Q: What surface does this nanobody cover on its target, a NUDIX hydrolase from Frankiaceae?

A: Mostly loops, bearing arginines, histidines, acidic residues and a hydrophobic stretch. All structures and binding effects here come from computation, not measurement.

Q: The target sequence is: MAVTNNAVIGVALGYIEANPDETDLLRSLIVLALHGPPVVTRSTTPAHVTCSAVLVSPDWRVLQTRRRPARNWRLPGGHIDPEDQSLLGAALRHLATEADIEANGLIPASVLPVDVTAHPIDAVPALSEPEHVHYEATFLLHVDDRTLPEPSGRGISRRWVNLADVRGKLGDKLRLASNRAEV

The starting binder is: QVQLQESGGGSVQPGGSLTLSCAASGYTDIIDDNGWFRQAPGKENEGVAAIYKEGGSTTYADSVKGRFTISRDNAKDTVYLRMNSLKPEDTAIYYCASVFYLDRGTIFTEYWGQGTQVTVSS

Structure prediction before any mutation:
């Protein structure tokens, strides 16, 4: 069961309800999904959907990963596969493959993304890929206190960073989420 | 550093088949995605096929859909292009390429092979 354009529209509309100031950002994606090819297919132009996972600890540290020889730390994430049943499911798959963290013991904050961003992507001549845009849907996940990430023995580098060090719109969204979760 | 070497080119009659190979050597663990290109005499380079490491999905140029199949054998660090139902229009130098992403699709390095000739003639 692949992620359909109707499912993407549903996620986009739900995100807009929670984030009405971002309606213009999502409108272009919705129009594409209504009239165009499958928007989760990697070859779809002028844009397609990707996902990422923000895993937070109980004290709101954020998980990042790095694959050698890459120098930058990043969130687990990537393209949507034909086998994925939801955008959230795709984000969980990327957590498993890129961070060696299994979905059991993780608690999604919502079935809707905490953040959506559009990224311009340069052409990749070696793949005959033109310039396009990724609409990246980021999903917030909480790790259970009983289930803490272990260091990977498979060459995956993982680190936890303070929420205060997460910059930009995502950082703002996470800080807002952390305030609402106060107990 | 990655080096790519194509092989399997040659001459074939229309309707025939060939399988091209692209063997990778060096630091091949960094290869994320692979593609095949071709350049016919007097024409621009044409992307033929691509295969993505994640999920194993593939794309094809319209001119080769249904006739060509790209595949990858990770144990051998080799990418294949099986070409069936060959036509004179498929005559070209075929190049393989690989991509390594330094950052989520925005910064990358490309590696290219030297090319192998495919000739389809009656």
């Amino acid at each position: 069961m692949a992620v359909t354009n109707n499912a993407v529209i549903g996620v986009a509309l739900g995100y807009i309800e929670a984030n009405p100031d971002e309606t213009d950002l999502l409108r272009s994606l919705i129009v594409l999904a209504l009239h165009g090819p499958p928007v989760v297919t990697r070859s779809t132009t002028p844009a397609h959907v990707t996902c990422s996972a923000v895993l937070v600890s109980p004290d709101w540290r954020v998980l990042q990963t790095r694959r050698r020889p890459a120098r930058n730390w990043r969130l687990p994430g990537g393209h949507i596969d034909p086998e994925d049943q939801s955008l959230l499911g795709a984000a969980l798959r990327h957590l498993a493959t890129e961070a060696d963290i299994e979905a059991n013991g993780l608690i999604p904050a919502s079935v809707l993304p905490v953040d959506v961003t559009a990224h311009p992507i340069d052409a990749v001549p070696a793949l005959s890929e033109p310039e396009h845009v990724h609409y990246e849907a980021t999903f917030l996940l909480h790790v259970d206190d009983r289930t803490l990430p272990e260091p990977s023995g498979r060459g995956i580098s993982r680190r936890w960073v303070n929420l205060a060090d997460v910059r930009g719109k995502l950082g703002d969204k996470l800080r807002l989420a952390s305030n609402r979760a106060e107990v | 550093q990655v080096q790519l070497q194509e092989s399997g080119g040659g001459s074939v009659q229309p309707g025939g088949s060939l399988t091209l190979s692209c063997a990778a050597s060096g630091y091949t663990d960094i290869i994320d995605d692979n593609g095949w290109f071709r350049q016919a005499p007097g024409k621009e380079n044409e992307g033929v096929a691509a295969i993505y490491k994640e999920g194993g999905s593939t794309t094809y140029a319209d001119s080769v859909k249904g006739r060509f199949t790209i595949s990858r054998d990770n144990a051998k660090d080799t990418v294949y292009l099986r070409m069936n139902s060959l036509k004179p229009e498929d005559t070209a130098i075929y190049y393989c390429a690989s991509v390594f992403y330094l950052d989520r699709g925005t910064i990358f390095t490309e590696y290219w092979g030297q090319g192998t000739q495919v000739t389809v003639s009656s």

Binder Y101, in CDR3, hydrogen-bonds to target R42. Does Y101I gain or lose affinity?

A: It loses much of its predicted affinity, and no reliable pose emerges. Isoleucine cannot supply that hydrogen bond, which may explain why.

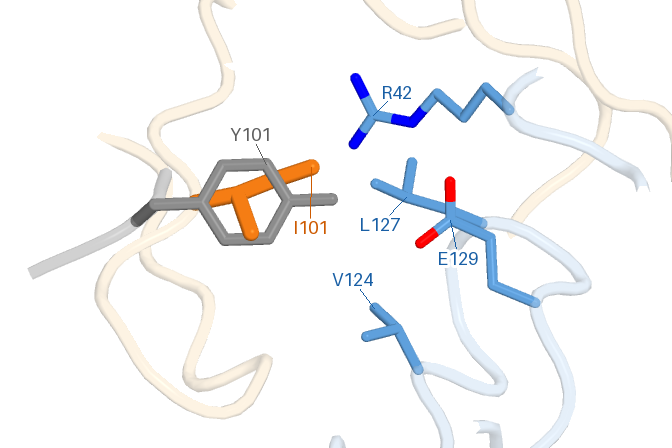
Y101I near target R42, V124, L127 and E129, with the old side chain gray, the new orange and target residues blue. Only one of the repeated predictions is pictured each time, with dashes for its possible hydrogen bonds; the text counts only contacts that most of the models share.

Q: In CDR2, Y52 rests against target R42 and L127 and hydrogen-bonds to E129. Is Y52R a stronger binder or a weaker one?

A: Weaker, by prediction, with an uncertain pose. Target R42 may repel the added positive charge.

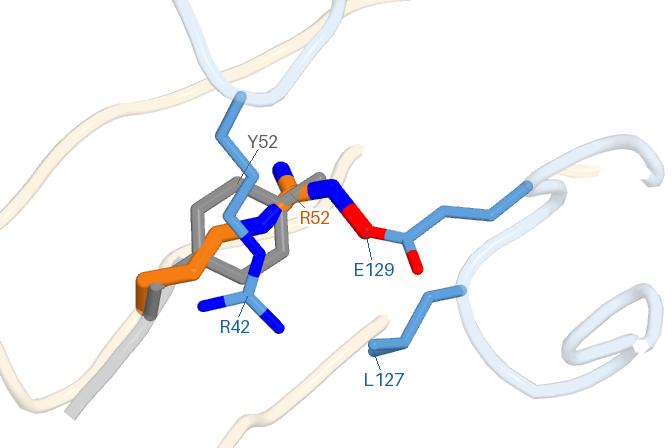
Y52R near target R42, L127 and E129.

Q: CDR1's D32 forms a salt bridge with target R67. Does D32Y cost any binding?

A: Yes, predicted binding falls. No dependable pose results, but losing the charge pair is a likely cause.

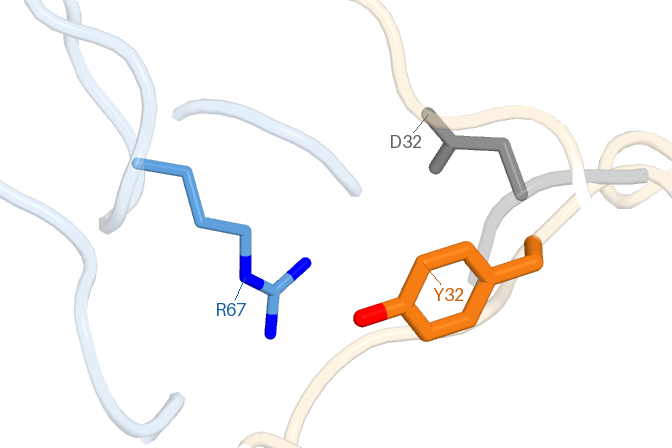
D32Y beside target R67.

Q: Binder S57 has no stable contact, G105 grazes target I121, and F108 lies against V124 and P125. Does S57R+G105Y+F108H bind more strongly?

A: It is predicted to, and becomes the best design so far. R57 meets target P82, Y105 meets H79 and H134, and H108 keeps V124. Binder E54 also gains contacts with target H79 and H94. A ring filling space beside the histidines plausibly helps, though no mutation is isolated.

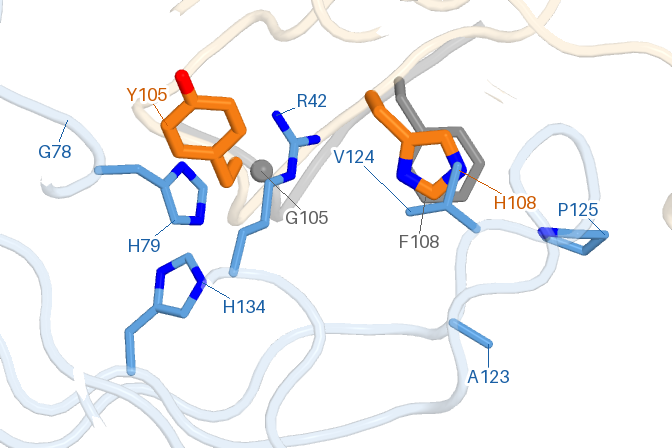
F108H and G105Y near target H79, V124, P125 and H134.

Q: On that design, Y27 contacts target P69, V99 contacts V124 and L127, and Y105 contacts H79 and H134. Is Y27H+V99Y+Y105F an upgrade?

A: No, a large predicted downgrade, without a credible pose. Tyrosine at 99 may crowd the hydrophobic loop, but any of these mutations could contribute.

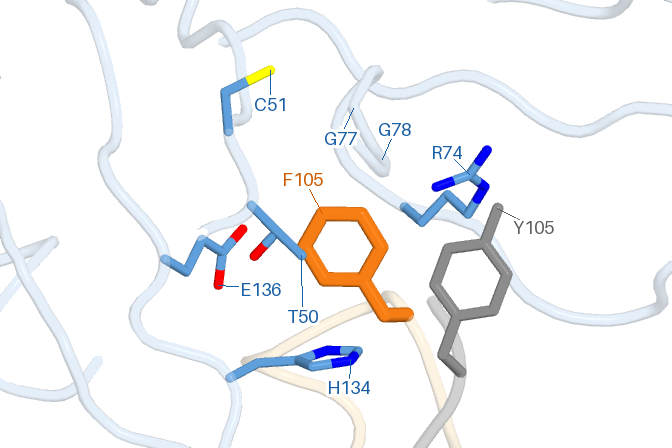
Y105F near target R74, G78, H134 and E136.

Q: Within CDR1, Y27 rests on target P69, while G35 skims A126 and L127. Would Y27F+G35L outcompete the best design so far?

A: No, it is expected to lose heavily. The pose is unresolved; perhaps leucine cannot fit where glycine sits.

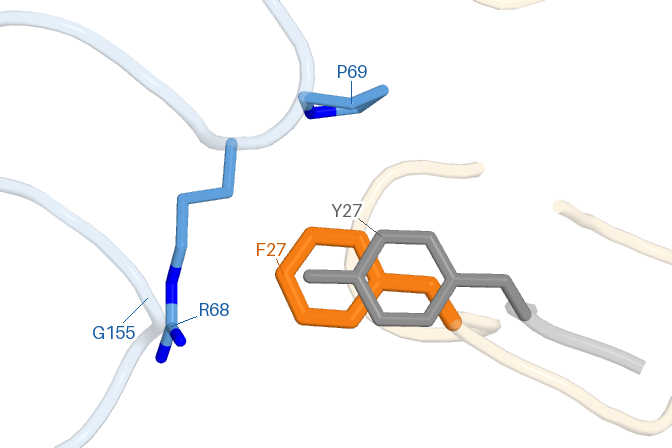
Y27F near target R68, P69 and G155.

Q: Binder E54 hydrogen-bonds to target H94 and the H79 backbone, and Y105 lies against H79 and H134. Does E54L+Y105W raise or lower affinity?

A: Predicted affinity drops sharply, leaving no trustworthy pose. Leucine's inability to make those hydrogen bonds, tryptophan's bulk, or both could be responsible.

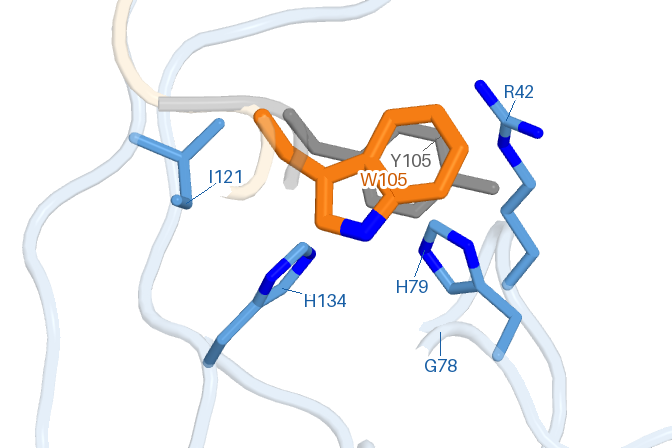
Y105W near target H79, I121 and H134.

Q: Binder D33 pairs with target R42 and contacts L127. G55 brushes target D81, and L102 brushes A70 and R74. Is D33N+G55S+L102A stronger or weaker?

A: Weaker, as modelled. N33 keeps target L127 but loses the salt bridge, S55 and A102 make little contact, and binder E54 loses contacts with the target's histidines. The missing charge is one plausible cause.

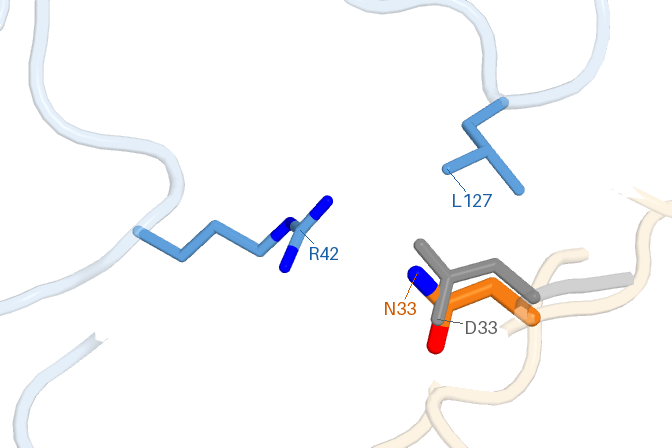
D33N beside target R42 and L127.

Q: Does L102E alone, at that light contact with target A70 and R74, cost anything?

A: No, it gains predicted binding and is carried forward. E102 settles against target A70, while binder R104 shifts from target R74 toward E136. An acid probably suits this arginine-rich loop, although no new salt bridge appears.

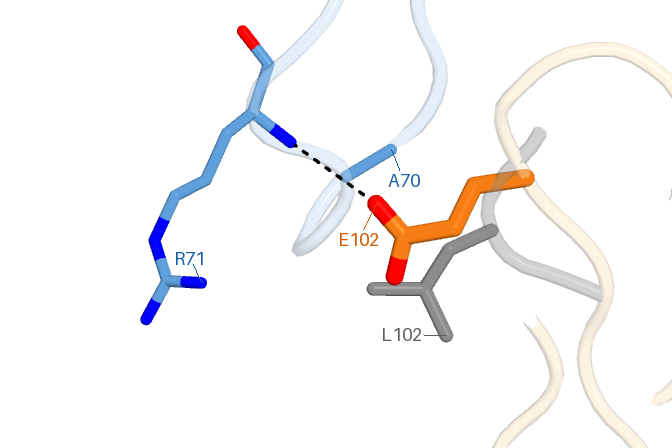
L102E near target A70 and R71.

Q: CDR1's D29 makes a salt bridge to target R154. Is D29P predicted to bind more strongly?

A: No, it appears comparable, so D29 stays. P29 contacts target P69, and binder D77 takes over pairing with R154, which may compensate.

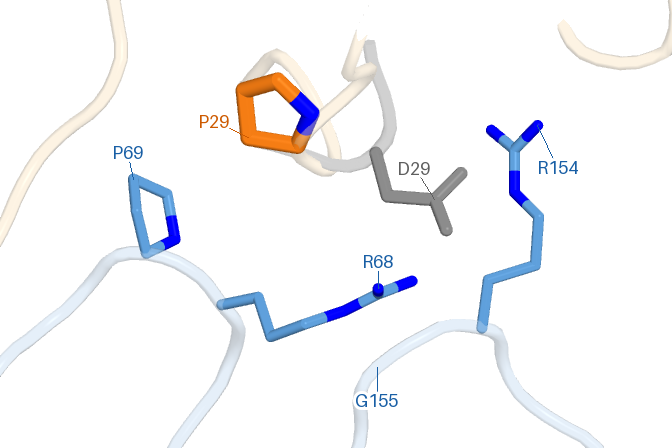
D29P near target P69 and R154.

Q: Binder D33 pairs with target R42, G55 skims D81, and E110 hydrogen-bonds to the A126 backbone. Is D33E+G55D+E110Y an upgrade?

A: No, a steep computed downgrade. A longer acid might misalign the salt bridge, but without a reliable pose the cause remains open.

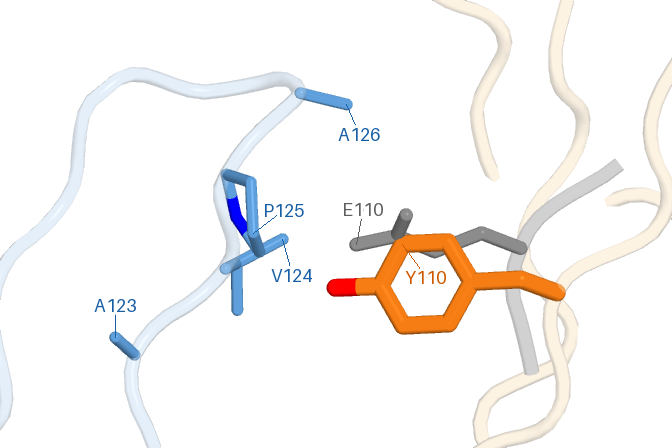
E110Y near target V124, P125 and A126.

Q: In CDR3, R104 contacts target H119 and forms a salt bridge with E136, while E110 holds the A126 backbone. Would R104G+E110V outcompete the best design so far?

A: Yes, it is predicted to, and both mutations are kept. G104 only grazes target R74 and H134, and V110 grazes V124 and A126, so contacts don't explain the gain. Removing positive charge near target R74 might help.

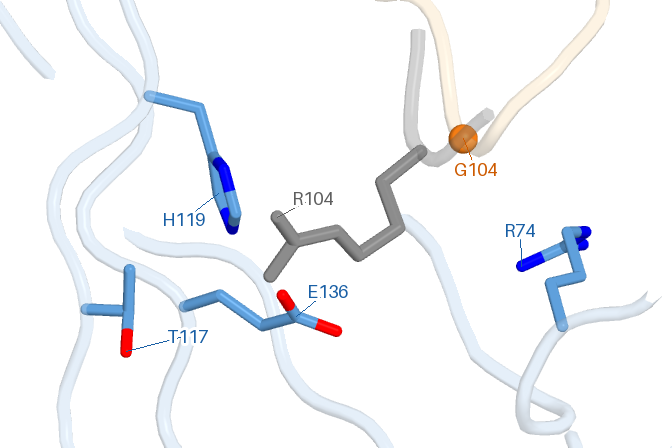
R104G near target R74, H119 and E136.

Q: Binder D103 lightly touches target N72 and R74. Does D103Q gain or lose affinity?

A: It loses predicted affinity, despite a new hydrogen bond to target N72. Binder E54 loses its packing against target H79, and giving up an acid beside a basic loop may also hurt.

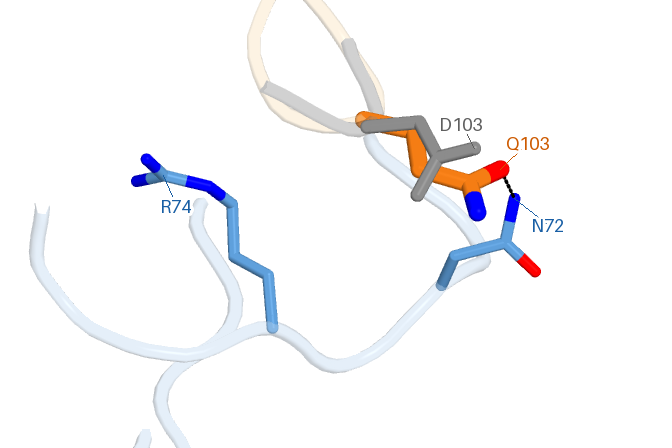
D103Q beside target N72 and R74.

Q: Binder N34 brushes target L127, G55 brushes D81, and H108 rests on V124. Is N34T+G55D+H108Y stronger or weaker?

A: Far weaker, by prediction. Y108 adds a hydrogen bond to the target's A123 backbone, but binder A50, Y52 and W112 lose contacts with target L127, E129 and A126, respectively. The binder may sit less well along that loop.

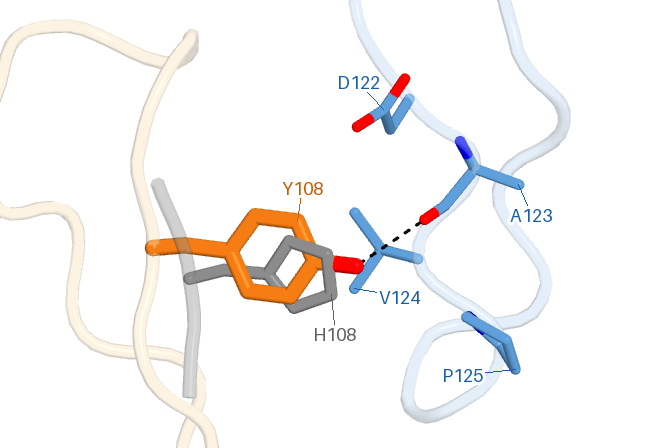
H108Y near target A123, V124 and P125.

Q: CDR2's K53 sits near target R67, another positive charge. Does K53F cost binding?

A: Yes, modelled binding drops. F53 lies against target R67, but binder F100 loses its own contact there, so one ring may simply displace another.

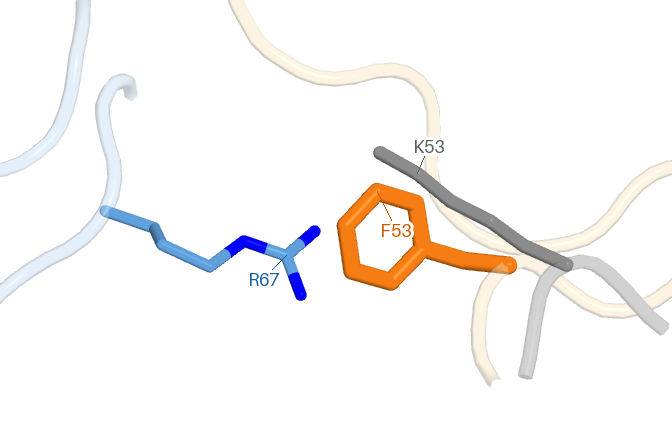
K53F beside target R67.

Q: Binder G55 only skims target D81. Does G55D alone bind more strongly?

A: No, it is predicted to be comparable, and glycine stays. D55 seems tolerated despite the like charge of target D81. This suggests the earlier losses involving G55D depend on the accompanying mutations.

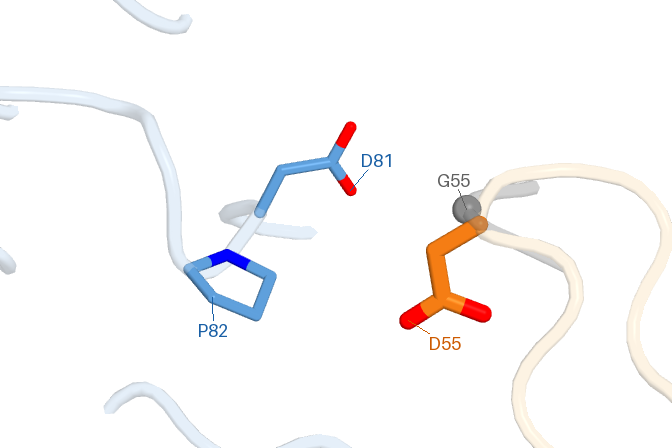
G55D near target D81 and P82.

Q: Binder F100 lies against target R67 and P69, while G55 grazes D81 and D103 grazes N72 and R74. Is G55A+F100Q+D103V an upgrade?

A: No, a predicted downgrade. V103 nestles among target R66, R67, R74 and E98, but Q100 hardly reaches the target, and binder Y105 loses contacts with target H79 and H134. Losing the ring or the acid may outweigh the new packing.

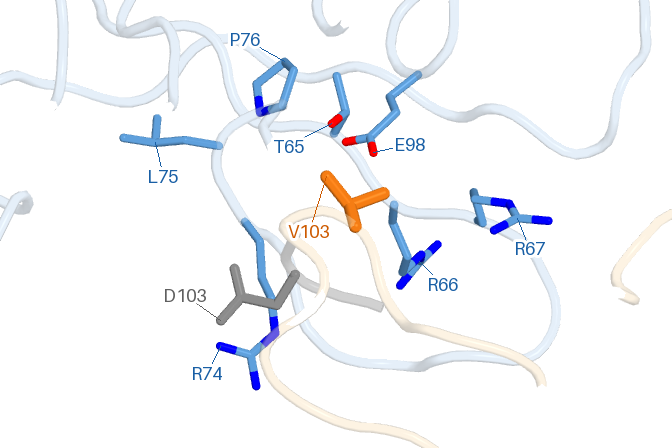
D103V near target R66, R67, R74 and E98, with the old binder laid onto the new pose.

Q: Binder Y101 hydrogen-bonds to target R42 and, through its backbone, R67. G104 brushes target R74 and H134. Would Y101F+G104P outcompete the best design so far?

A: No, it is expected to lose by a wide margin. F101 contacts target V124 and L127 without those hydrogen bonds, and P104 meets R74. Together with Y101I, this points to the tyrosine hydroxyl, though proline may also distort CDR3.

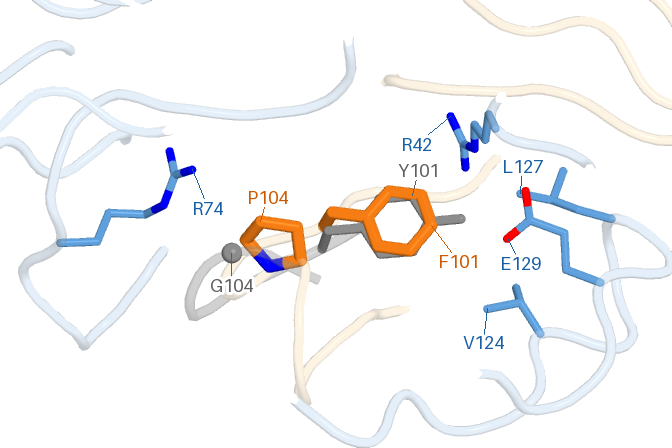
Y101F and G104P near target R42, R74, V124 and L127.

Q: Which design is best overall?

A: The one carrying S57R+L102E+R104G+G105Y+F108H+E110V, predicted to bind far better than the start, with a confidently modelled interface.

Its sequence is: QVQLQESGGGSVQPGGSLTLSCAASGYTDIIDDNGWFRQAPGKENEGVAAIYKEGGRTTYADSVKGRFTISRDNAKDTVYLRMNSLKPEDTAIYYCASVFYEDGYTIHTVYWGQGTQVTVSS

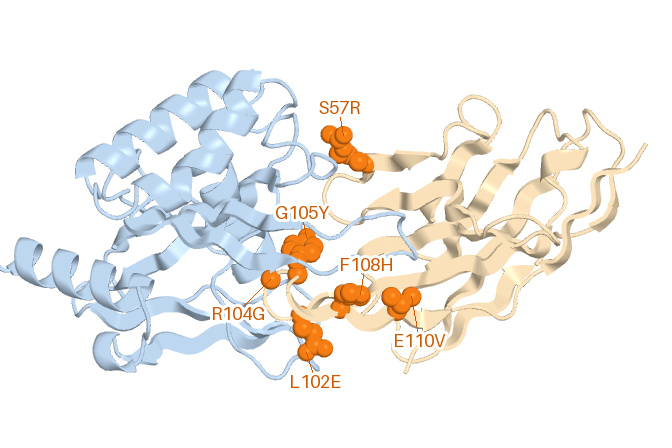
The final complex, with the target pale blue, the binder pale orange and side chains that differ from the start as orange spheres.

Q: What does this target want from a binder?

A: The predictions favor acids facing its arginines: binder D32 at target R67, D33 at R42, and E102 and D103 beside the loop bearing R74. They favor tyrosines that hydrogen-bond, with binder Y101 reaching target R42 and Y52 reaching E129. The target's histidines appear to suit binder E54 and Y105.

Binder A50, V99, H108 and W112 cover the hydrophobic stretch from target V124 to L127, while binder F100 lays a ring against target R67 and P69. Binder positions 29 and 55 tolerate some change, and G104 and V110 are supported only as a pair.

The predictions argue against replacing binder D32, Y52, K53, Y101 or D103 and, less certainly, against adding bulk at 35 or 99. A new contact alone is a poor guide, since several variants gain one while predicted binding falls.